Designing an antibody Fv against a BolA family transcriptional regulator

The target is a BolA family transcriptional regulator, or possibly one domain of it. Its site is made mostly of helices and loops, and mixes hydrophobic side chains with polar and charged ones.

Target sequence: MTLEEVQLKLESGLESSDVTMEGDGCNCSAVIVSPVFEGLSLLQRQRMVLGLVKEEIKSGELHALTVKTFTPAER

Starting Fv: VH: QVQLVQSGAEVKKPGASVKVSCKASGYDFDQHPINWMRQAPGQGLEWMGWILPFVDVATYADKFQGRVTFTLDTSISTAYMELSRLRSDDTAVYYCARFFGTEGGKPTDYWGQGTLVTVSS VL: DVVMTQSPLSLPVTLGQPASISCRSSQSLVTHSGKNWLHWYLQKPGQSPQLLIYLASNRASGVPDRFSGSGSGTDFTLKISRVEAEDVGVYYCMQLLRAPRTFGQGTKLEIK

Structure prediction before any mutation:
Amino acid sequence: MTLEEVQLKLESGLESSDVTMEGDGCNCSAVIVSPVFEGLSLLQRQRMVLGLVKEEIKSGELHALTVKTFTPAER
Amino acid sequence: QVQLVQSGAEVKKPGASVKVSCKASGYDFDQHPINWMRQAPGQGLEWMGWILPFVDVATYADKFQGRVTFTLDTSISTAYMELSRLRSDDTAVYYCARFFGTEGGKPTDYWGQGTLVTVSS
Amino acid sequence: DVVMTQSPLSLPVTLGQPASISCRSSQSLVTHSGKNWLHWYLQKPGQSPQLLIYLASNRASGVPDRFSGSGSGTDFTLKISRVEAEDVGVYYCMQLLRAPRTFGQGTKLEIK
Repeated sequence: MTLEEVQLKLESGLESSDVTMEGDGCNCSAVIVSPVFEGLSLLQRQRMVLGLVKEEIKSGELHALTVKTFTPAER
Repeated sequence: QVQLVQSGAEVKKPGASVKVSCKASGYDFDQHPINWMRQAPGQGLEWMGWILPFVDVATYADKFQGRVTFTLDTSISTAYMELSRLRSDDTAVYYCARFFGTEGGKPTDYWGQGTLVTVSS
Repeated sequence: DVVMTQSPLSLPVTLGQPASISCRSSQSLVTHSGKNWLHWYLQKPGQSPQLLIYLASNRASGVPDRFSGSGSGTDFTLKISRVEAEDVGVYYCMQLLRAPRTFGQGTKLEIK
């Protein structure tokens, strides 16, 4: 997958998100700002985000995704 | 496509509880939060909180903490809001919503049609 | 809680004329990225609210370009360049910087 495809998938699954991508469609990282993370632990946030691309990771279309998650107030 | 259909209007007495359903279709229910809002007659909108299906976590606005419970039945793509110890000032239209979906590459929201709950003695 | 204050609360407008609605927050809604965490909604008579403007200045899906949003920090404005009959309803601003999400009181736009 391309970085744009990953970004679109994350943005479509995360309410009011601001997503910044780095890397390539196989190995990439994302900085994600969304109000949906408020009240969630870092582990819960990561599970939520990685759940959005779970099938692409299983298929090998996306090799790895590193995430940094923030609420709007944290950023 | 994306639809949120809520249960019908209810009339309740003070001290009772009400449970409003919100059935979702046209998208992957597990991937998106359900927000709950209410609107008293002739008044503005008030956010009650949300429930996040994938992590099964509910967050409540402080005003409603202890009286409201959000639950899910993922097998039928349905969210529920239960409000207990009803007072007359809980009379309102209650909405479920999925915020910030995409349509033609731009964001939009999907709201249920609203459920009128009337609390009167 | 972040308090959102709208003005005016009632806005009678002649068809084809501009309209302007103000929204002020008790806390700054701008973050380091330069984004303002504020949305505008329209609730037409008898309907559920619909997203109009997101992140202060961006039109949502299907929103005509006569609607524009501006402002930063604590002061925000929604403008309608030429009011049409279908624009009747109640306009709300909402902040999403911090929970609980909070709405302004609403501005009822009517054709006079």

Every verdict on binding here comes from scoring the interface of a predicted structure, so neither structures nor outcomes are measured. Antibody residues are marked heavy or light and numbered sequentially along each chain. Each design is built on the incumbent, the best design so far, and compared with it.

What happens with heavy N35G in CDR-H1 and heavy F54W in CDR-H2?

Prediction: The design is a poorer predicted binder, and the starting Fv remains the incumbent. Heavy N35 originally hydrogen bonds to target E15, while heavy F54 rests against target M48 and G51. Glycine cannot make that side-chain bond and tryptophan needs more room, but the new complex is not modelled reliably enough to show what either does.

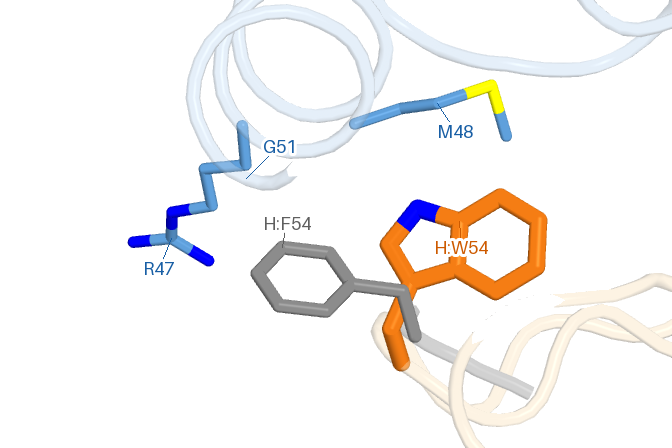
Heavy F54W is shown with target R47, M48 and G51, the old side chain in gray, the new in orange and the target residues in blue. Only one of the repeated predictions is pictured each time, with dashes for its possible hydrogen bonds; the description keeps to bonds found in a majority of the models.

How do heavy T102L in CDR-H3 and light A99V in CDR-L3 fare?

Prediction: They give a better predicted binder, which becomes the incumbent. Heavy L102 settles against target S12, which threonine only grazed. Light V99 trades a backbone hydrogen bond to target E38 for contact with target P35. Elsewhere, heavy Q31 gains a hydrogen bond to the target G51 backbone and light T31 one to target D18, while some packing on target S16 and D18 goes. The added hydrophobic surface may help, though neither substitution is tested alone.

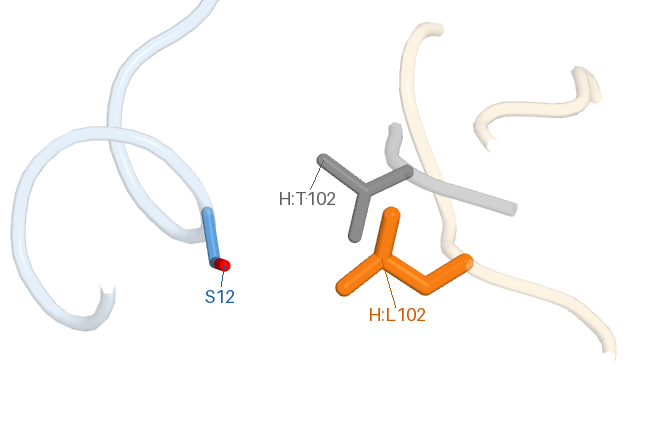
Heavy T102L is shown with target S12.

What does heavy F99W do in CDR-H3?

Prediction: It makes a poorer predicted binder and is dropped. Either ring lies against target E15. Heavy H32 and F100 gain contacts, but the light chain loses hydrogen bonds to target S16 and D18 and a salt bridge to target E11. The larger ring may unsettle these polar pairings.

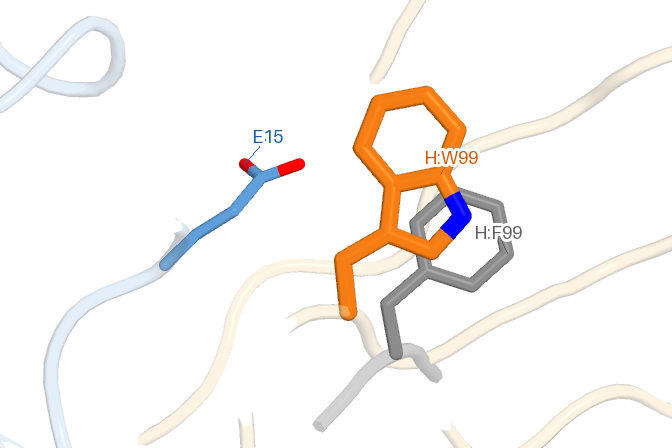
Heavy F99W is shown with target E15.

What if isoleucine enters both CDR-H2 and CDR-H3, through heavy F54I and heavy L102I?

Prediction: A far better predicted binder results, and both substitutions carry forward. Heavy F54 touched target R47, M48 and G51, whereas isoleucine covers target M48, G51 and L52. Heavy I102 gives up leucine's contact with target S12, but heavy H32 now hydrogen bonds to that residue's backbone, and heavy V55 reaches target M48. A branched aliphatic side chain may fit this helix better than a flat ring, although the credit belongs to the pair.

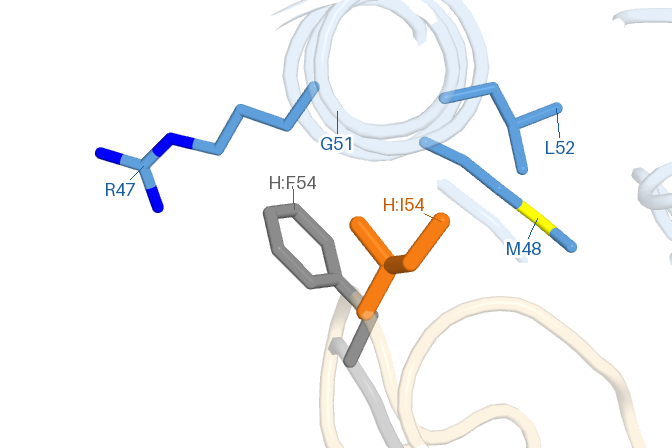
Heavy F54I is shown with target R47, M48, G51 and L52.

How does heavy W50S in CDR-H2 compare?

Prediction: This is a far poorer predicted binder, so tryptophan stays. Its broad ring covers target P35 and V36, while serine makes no lasting contact, probably leaving that hydrophobic patch uncovered. The backbone hydrogen bond from light L96 to target S16 also disappears.

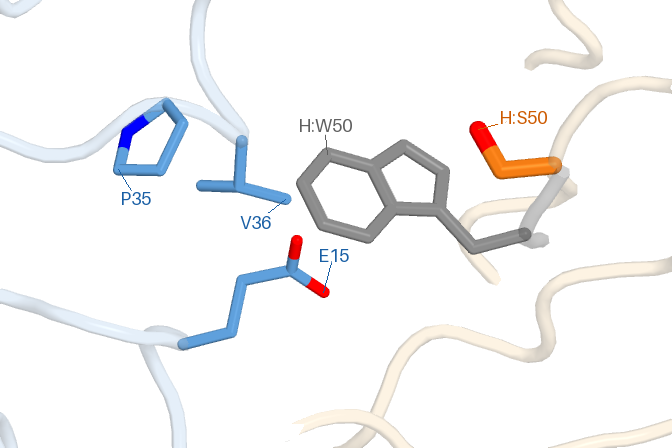
Heavy W50S is shown with target E15, P35 and V36.

What about heavy I54V together with light L97I in CDR-L3?

Prediction: The incumbent holds, as the pair yields a much poorer predicted binder. Heavy V54 keeps target M48 but no longer reaches target G51 or L52, and heavy V55 loses target M48. Light I97 touches target P72 as leucine did. Reduced coverage of the helix is a plausible cause, but the light substitution may contribute.

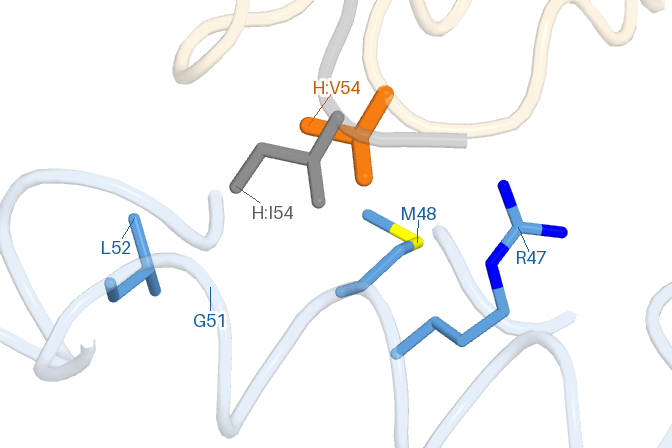
Heavy I54V is shown with target R47, M48, G51 and L52.

What follows from heavy P33Q in CDR-H1 and heavy V55W in CDR-H2?

Prediction: They make a far poorer predicted binder, and neither is kept. Heavy Q33 retains proline's contact with target E15 and adds target V36. Heavy W55 still meets target Q44 and R47 but exchanges target M48 for L40. Heavy I54 loses target L52 and heavy Q31 its bond to target G51, suggesting that the added bulk displaces neighbours.

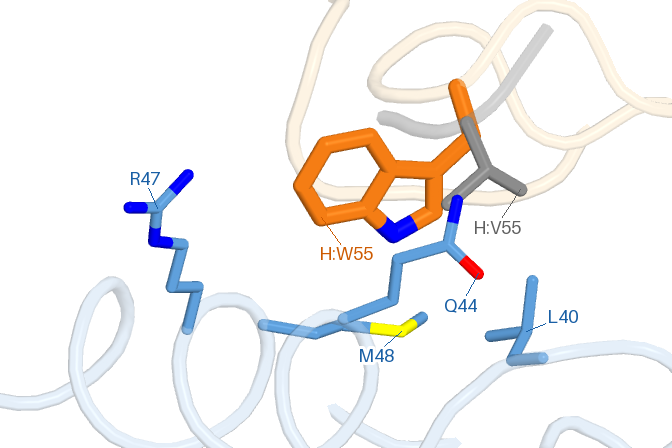
Heavy V55W is shown with target L40, Q44, R47 and M48, the old binder laid onto the new pose.

How does the interface take heavy L52E in CDR-H2 with heavy F99H?

Prediction: The design is a much poorer predicted binder and is set aside. Heavy E52 touches target M48 as leucine did, which probably puts a charge in hydrophobic surroundings. Heavy H99 replaces packing against target E15 with a backbone hydrogen bond, and heavy F100 and light R101 also stop packing there. Either substitution could be responsible.

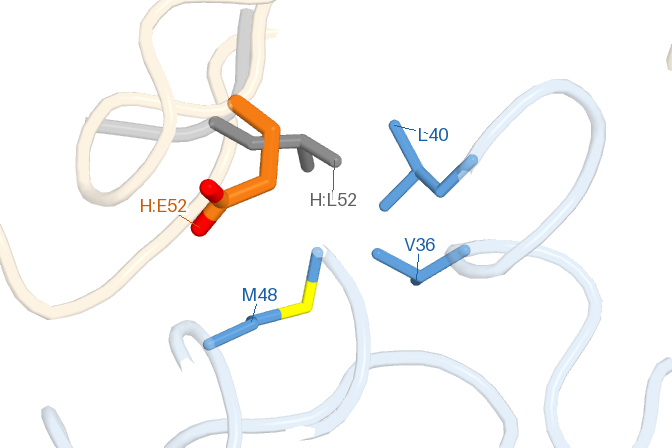
Heavy L52E is shown with target V36, L40 and M48.

What do heavy V55T and light V99R do together?

Prediction: Together they produce a far poorer predicted binder, leaving the incumbent in place. Heavy V55 met target Q44, R47 and M48, but the more polar threonine keeps only Q44. Light R99 forms a salt bridge with target E38 and loses target P35. The pose shifts, breaking hydrogen bonds to the backbones of target G51 and S12 and adding one to target G13. The new pairings apparently cannot offset the losses.

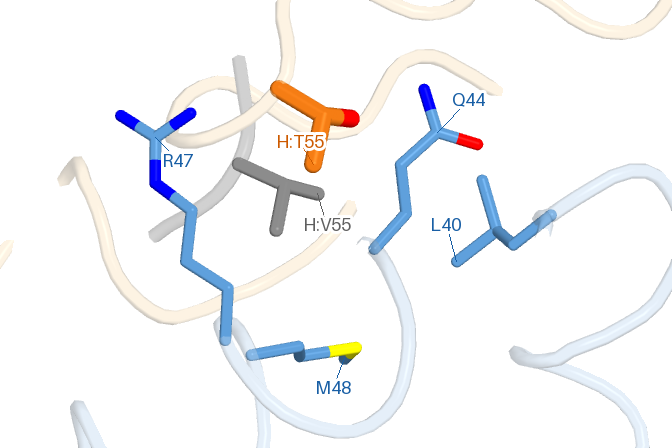
Heavy V55T is shown with target L40, Q44, R47 and M48.

What is the effect of light R101L in CDR-L3?

Prediction: Leucine gives a poorer predicted binder, and arginine is retained. Light R101 forms a salt bridge with target E15 and a hydrogen bond with target S16. Leucine can supply neither and finds no stable contact. Heavy I102 picks up target L8 and S12, seemingly too little to compensate.

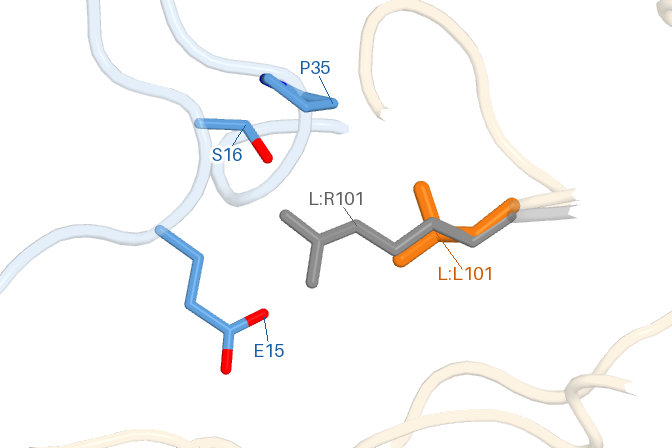
Light R101L is shown with target E15, S16 and P35.

What if CDR-H3 takes heavy F99D and heavy F100H?

Prediction: The result is a far poorer predicted binder, so both phenylalanines stay. Aspartate puts a negative charge beside target E15, where a neutral ring lay, and the two acids probably repel. Heavy H100 touches target S12 instead of E15 and S16, so lost packing may add to the cost.

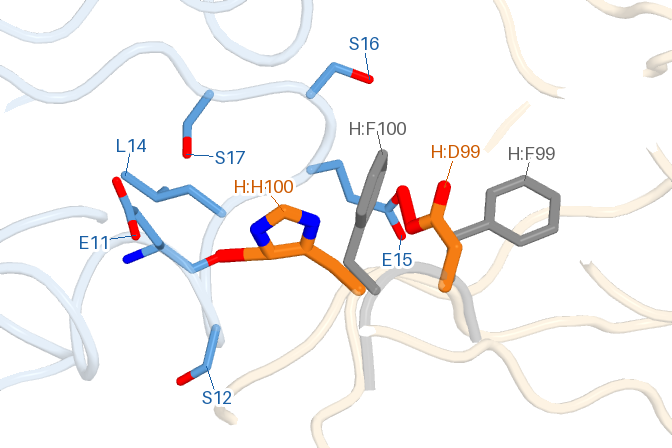
Heavy F99D and F100H are shown with target residues including S12, E15 and S16.

How do heavy H32S in CDR-H1 and heavy V55M compare with the incumbent?

Prediction: They amount to a much poorer predicted binder and are discarded. Heavy H32 hydrogen bonds to the target S12 backbone, whereas the shorter serine only brushes target S12 and G13. Heavy M55 keeps target Q44 and M48 but loses R47, and heavy I54 slips off target L52. Both the missing bond and the altered helix packing could matter.

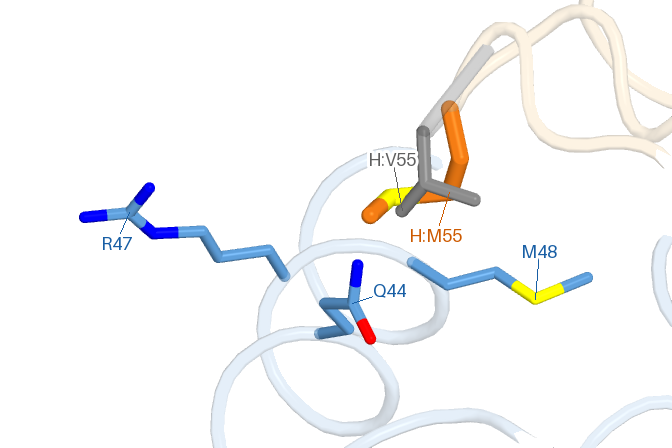
Heavy V55M is shown with target Q44, R47 and M48.

What comes of pairing heavy W50V with heavy I54V?

Prediction: A far poorer predicted binder emerges, and the incumbent stands. Heavy V50 loses tryptophan's hold on target P35 and V36, while heavy V54 keeps only target M48. Heavy Q31 also loses its bond to target G51. Valine appears too short at both positions, though their shares cannot be separated.

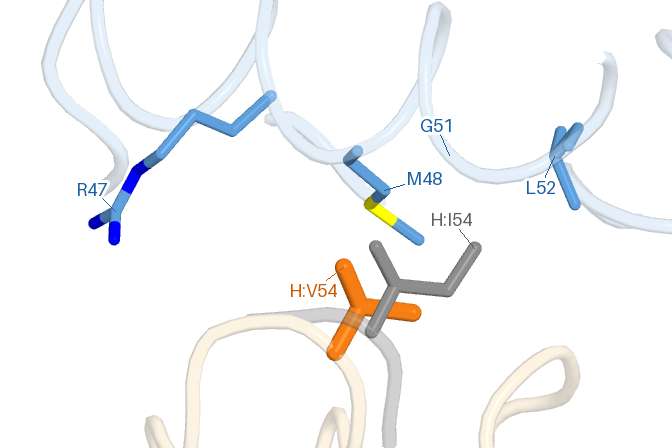
Heavy I54V is shown with target R47, M48, G51 and L52.

What does the framework substitution light W37Y do?

Prediction: It yields a poorer predicted binder and is not kept. Tryptophan spans target S16 and S17, but tyrosine touches only S16, and the bond from heavy H32 to target S12 is lost too. The wider ring seems to cover this loop better.

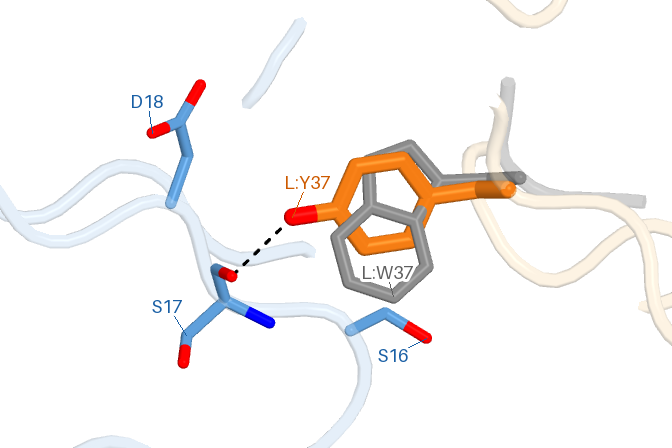
Light W37Y is shown with target S16, S17 and D18.

How does heavy W50M fare?

Prediction: Methionine makes a poorer predicted binder, so the incumbent is unchanged. It keeps target V36 but misses P35, and the light chain loses a salt bridge to target D18 and contact with target P72. The setback is smaller than with serine, consistent with a hydrophobic chain replacing part of the ring's coverage.

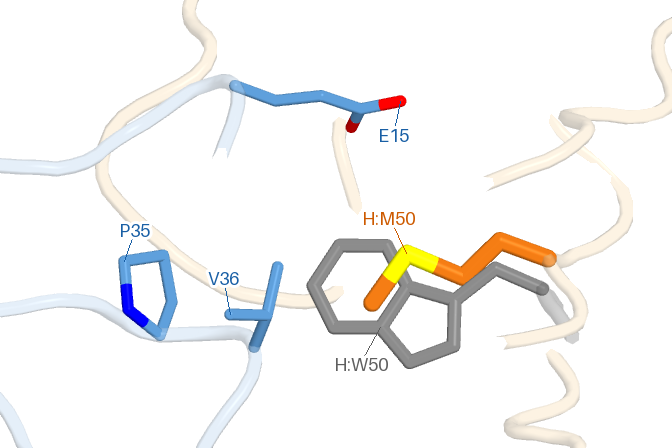
Heavy W50M is shown with target E15, P35 and V36.

What happens when heavy I54F accompanies heavy F99K?

Prediction: This design is a far poorer predicted binder, and both substitutions are dropped. The restored heavy F54 touches target M48 without isoleucine's contacts to target G51 and L52. Heavy K99 lies against target E15 as phenylalanine did, but no salt bridge appears despite the opposite charges. The lost helix coverage may matter, though lysine's effect is not isolated.

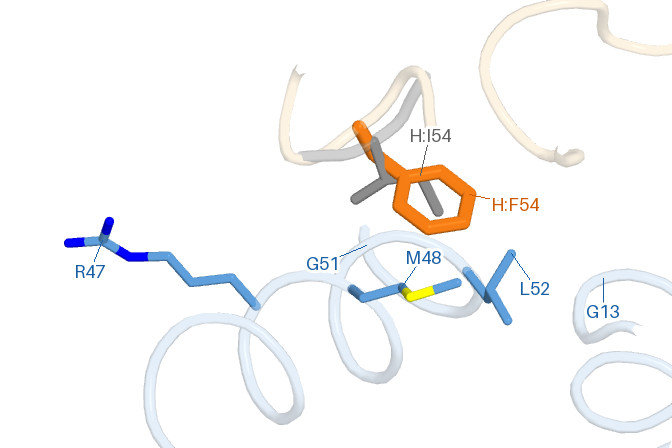
Heavy I54F is shown with target G13, R47, M48, G51 and L52.

What is the effect of heavy V55I?

Prediction: Isoleucine gives a better predicted binder, which becomes the incumbent. It keeps valine's contacts with target R47 and M48 and exchanges polar target Q44 for hydrophobic target L40. One extra carbon probably extends the nonpolar packing while preserving the branched shape.

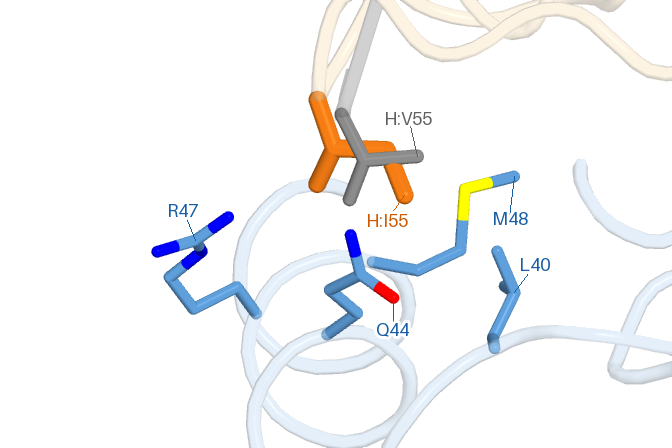
Heavy V55I is shown with target L40, Q44, R47 and M48.

This incumbent is the best design overall, a far better predicted binder than the start, with a confidently modelled interface. It carries heavy F54I, heavy V55I, heavy T102I (by way of leucine) and light A99V.

Final Fv: VH: QVQLVQSGAEVKKPGASVKVSCKASGYDFDQHPINWMRQAPGQGLEWMGWILPIIDVATYADKFQGRVTFTLDTSISTAYMELSRLRSDDTAVYYCARFFGIEGGKPTDYWGQGTLVTVSS VL: DVVMTQSPLSLPVTLGQPASISCRSSQSLVTHSGKNWLHWYLQKPGQSPQLLIYLASNRASGVPDRFSGSGSGTDFTLKISRVEAEDVGVYYCMQLLRVPRTFGQGTKLEIK

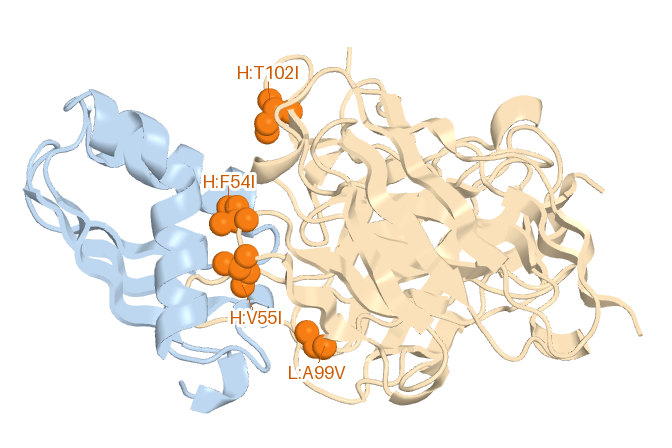
The final complex is shown with the target in pale blue, the binder in pale orange and the side chains that differ from the start as orange spheres.

What, then, does this target want from a binder?

The predictions favor branched hydrophobic side chains over target L40, M48, G51 and L52, supplied by heavy I54 and I55 alongside heavy L52 and V57. They favor broad aromatic rings at heavy W50, over target P35 and V36, and at light W37, over target S16 and S17. Light V99 and L97 add contacts with target P35 and P72, while heavy I102 has no steady contact to explain its presence.

Around target E15, the favored arrangement is a positive charge from light R101, a hydrogen bond from heavy N35 and a neutral phenyl ring from heavy F99. Heavy Q31 and H32 bond to the target backbone, and light T31, S33 and K35 provide polar partners for target D18.

The predictions argue against shrinking either tryptophan, removing light R101 or enlarging heavy F99. Less certainly, since the evidence comes from paired substitutions, they also disfavor charge at heavy 52 or 99, shorter side chains at heavy 32 or 35, valine or aromatic rings at heavy 54, and polar, unbranched or very bulky side chains at heavy 55.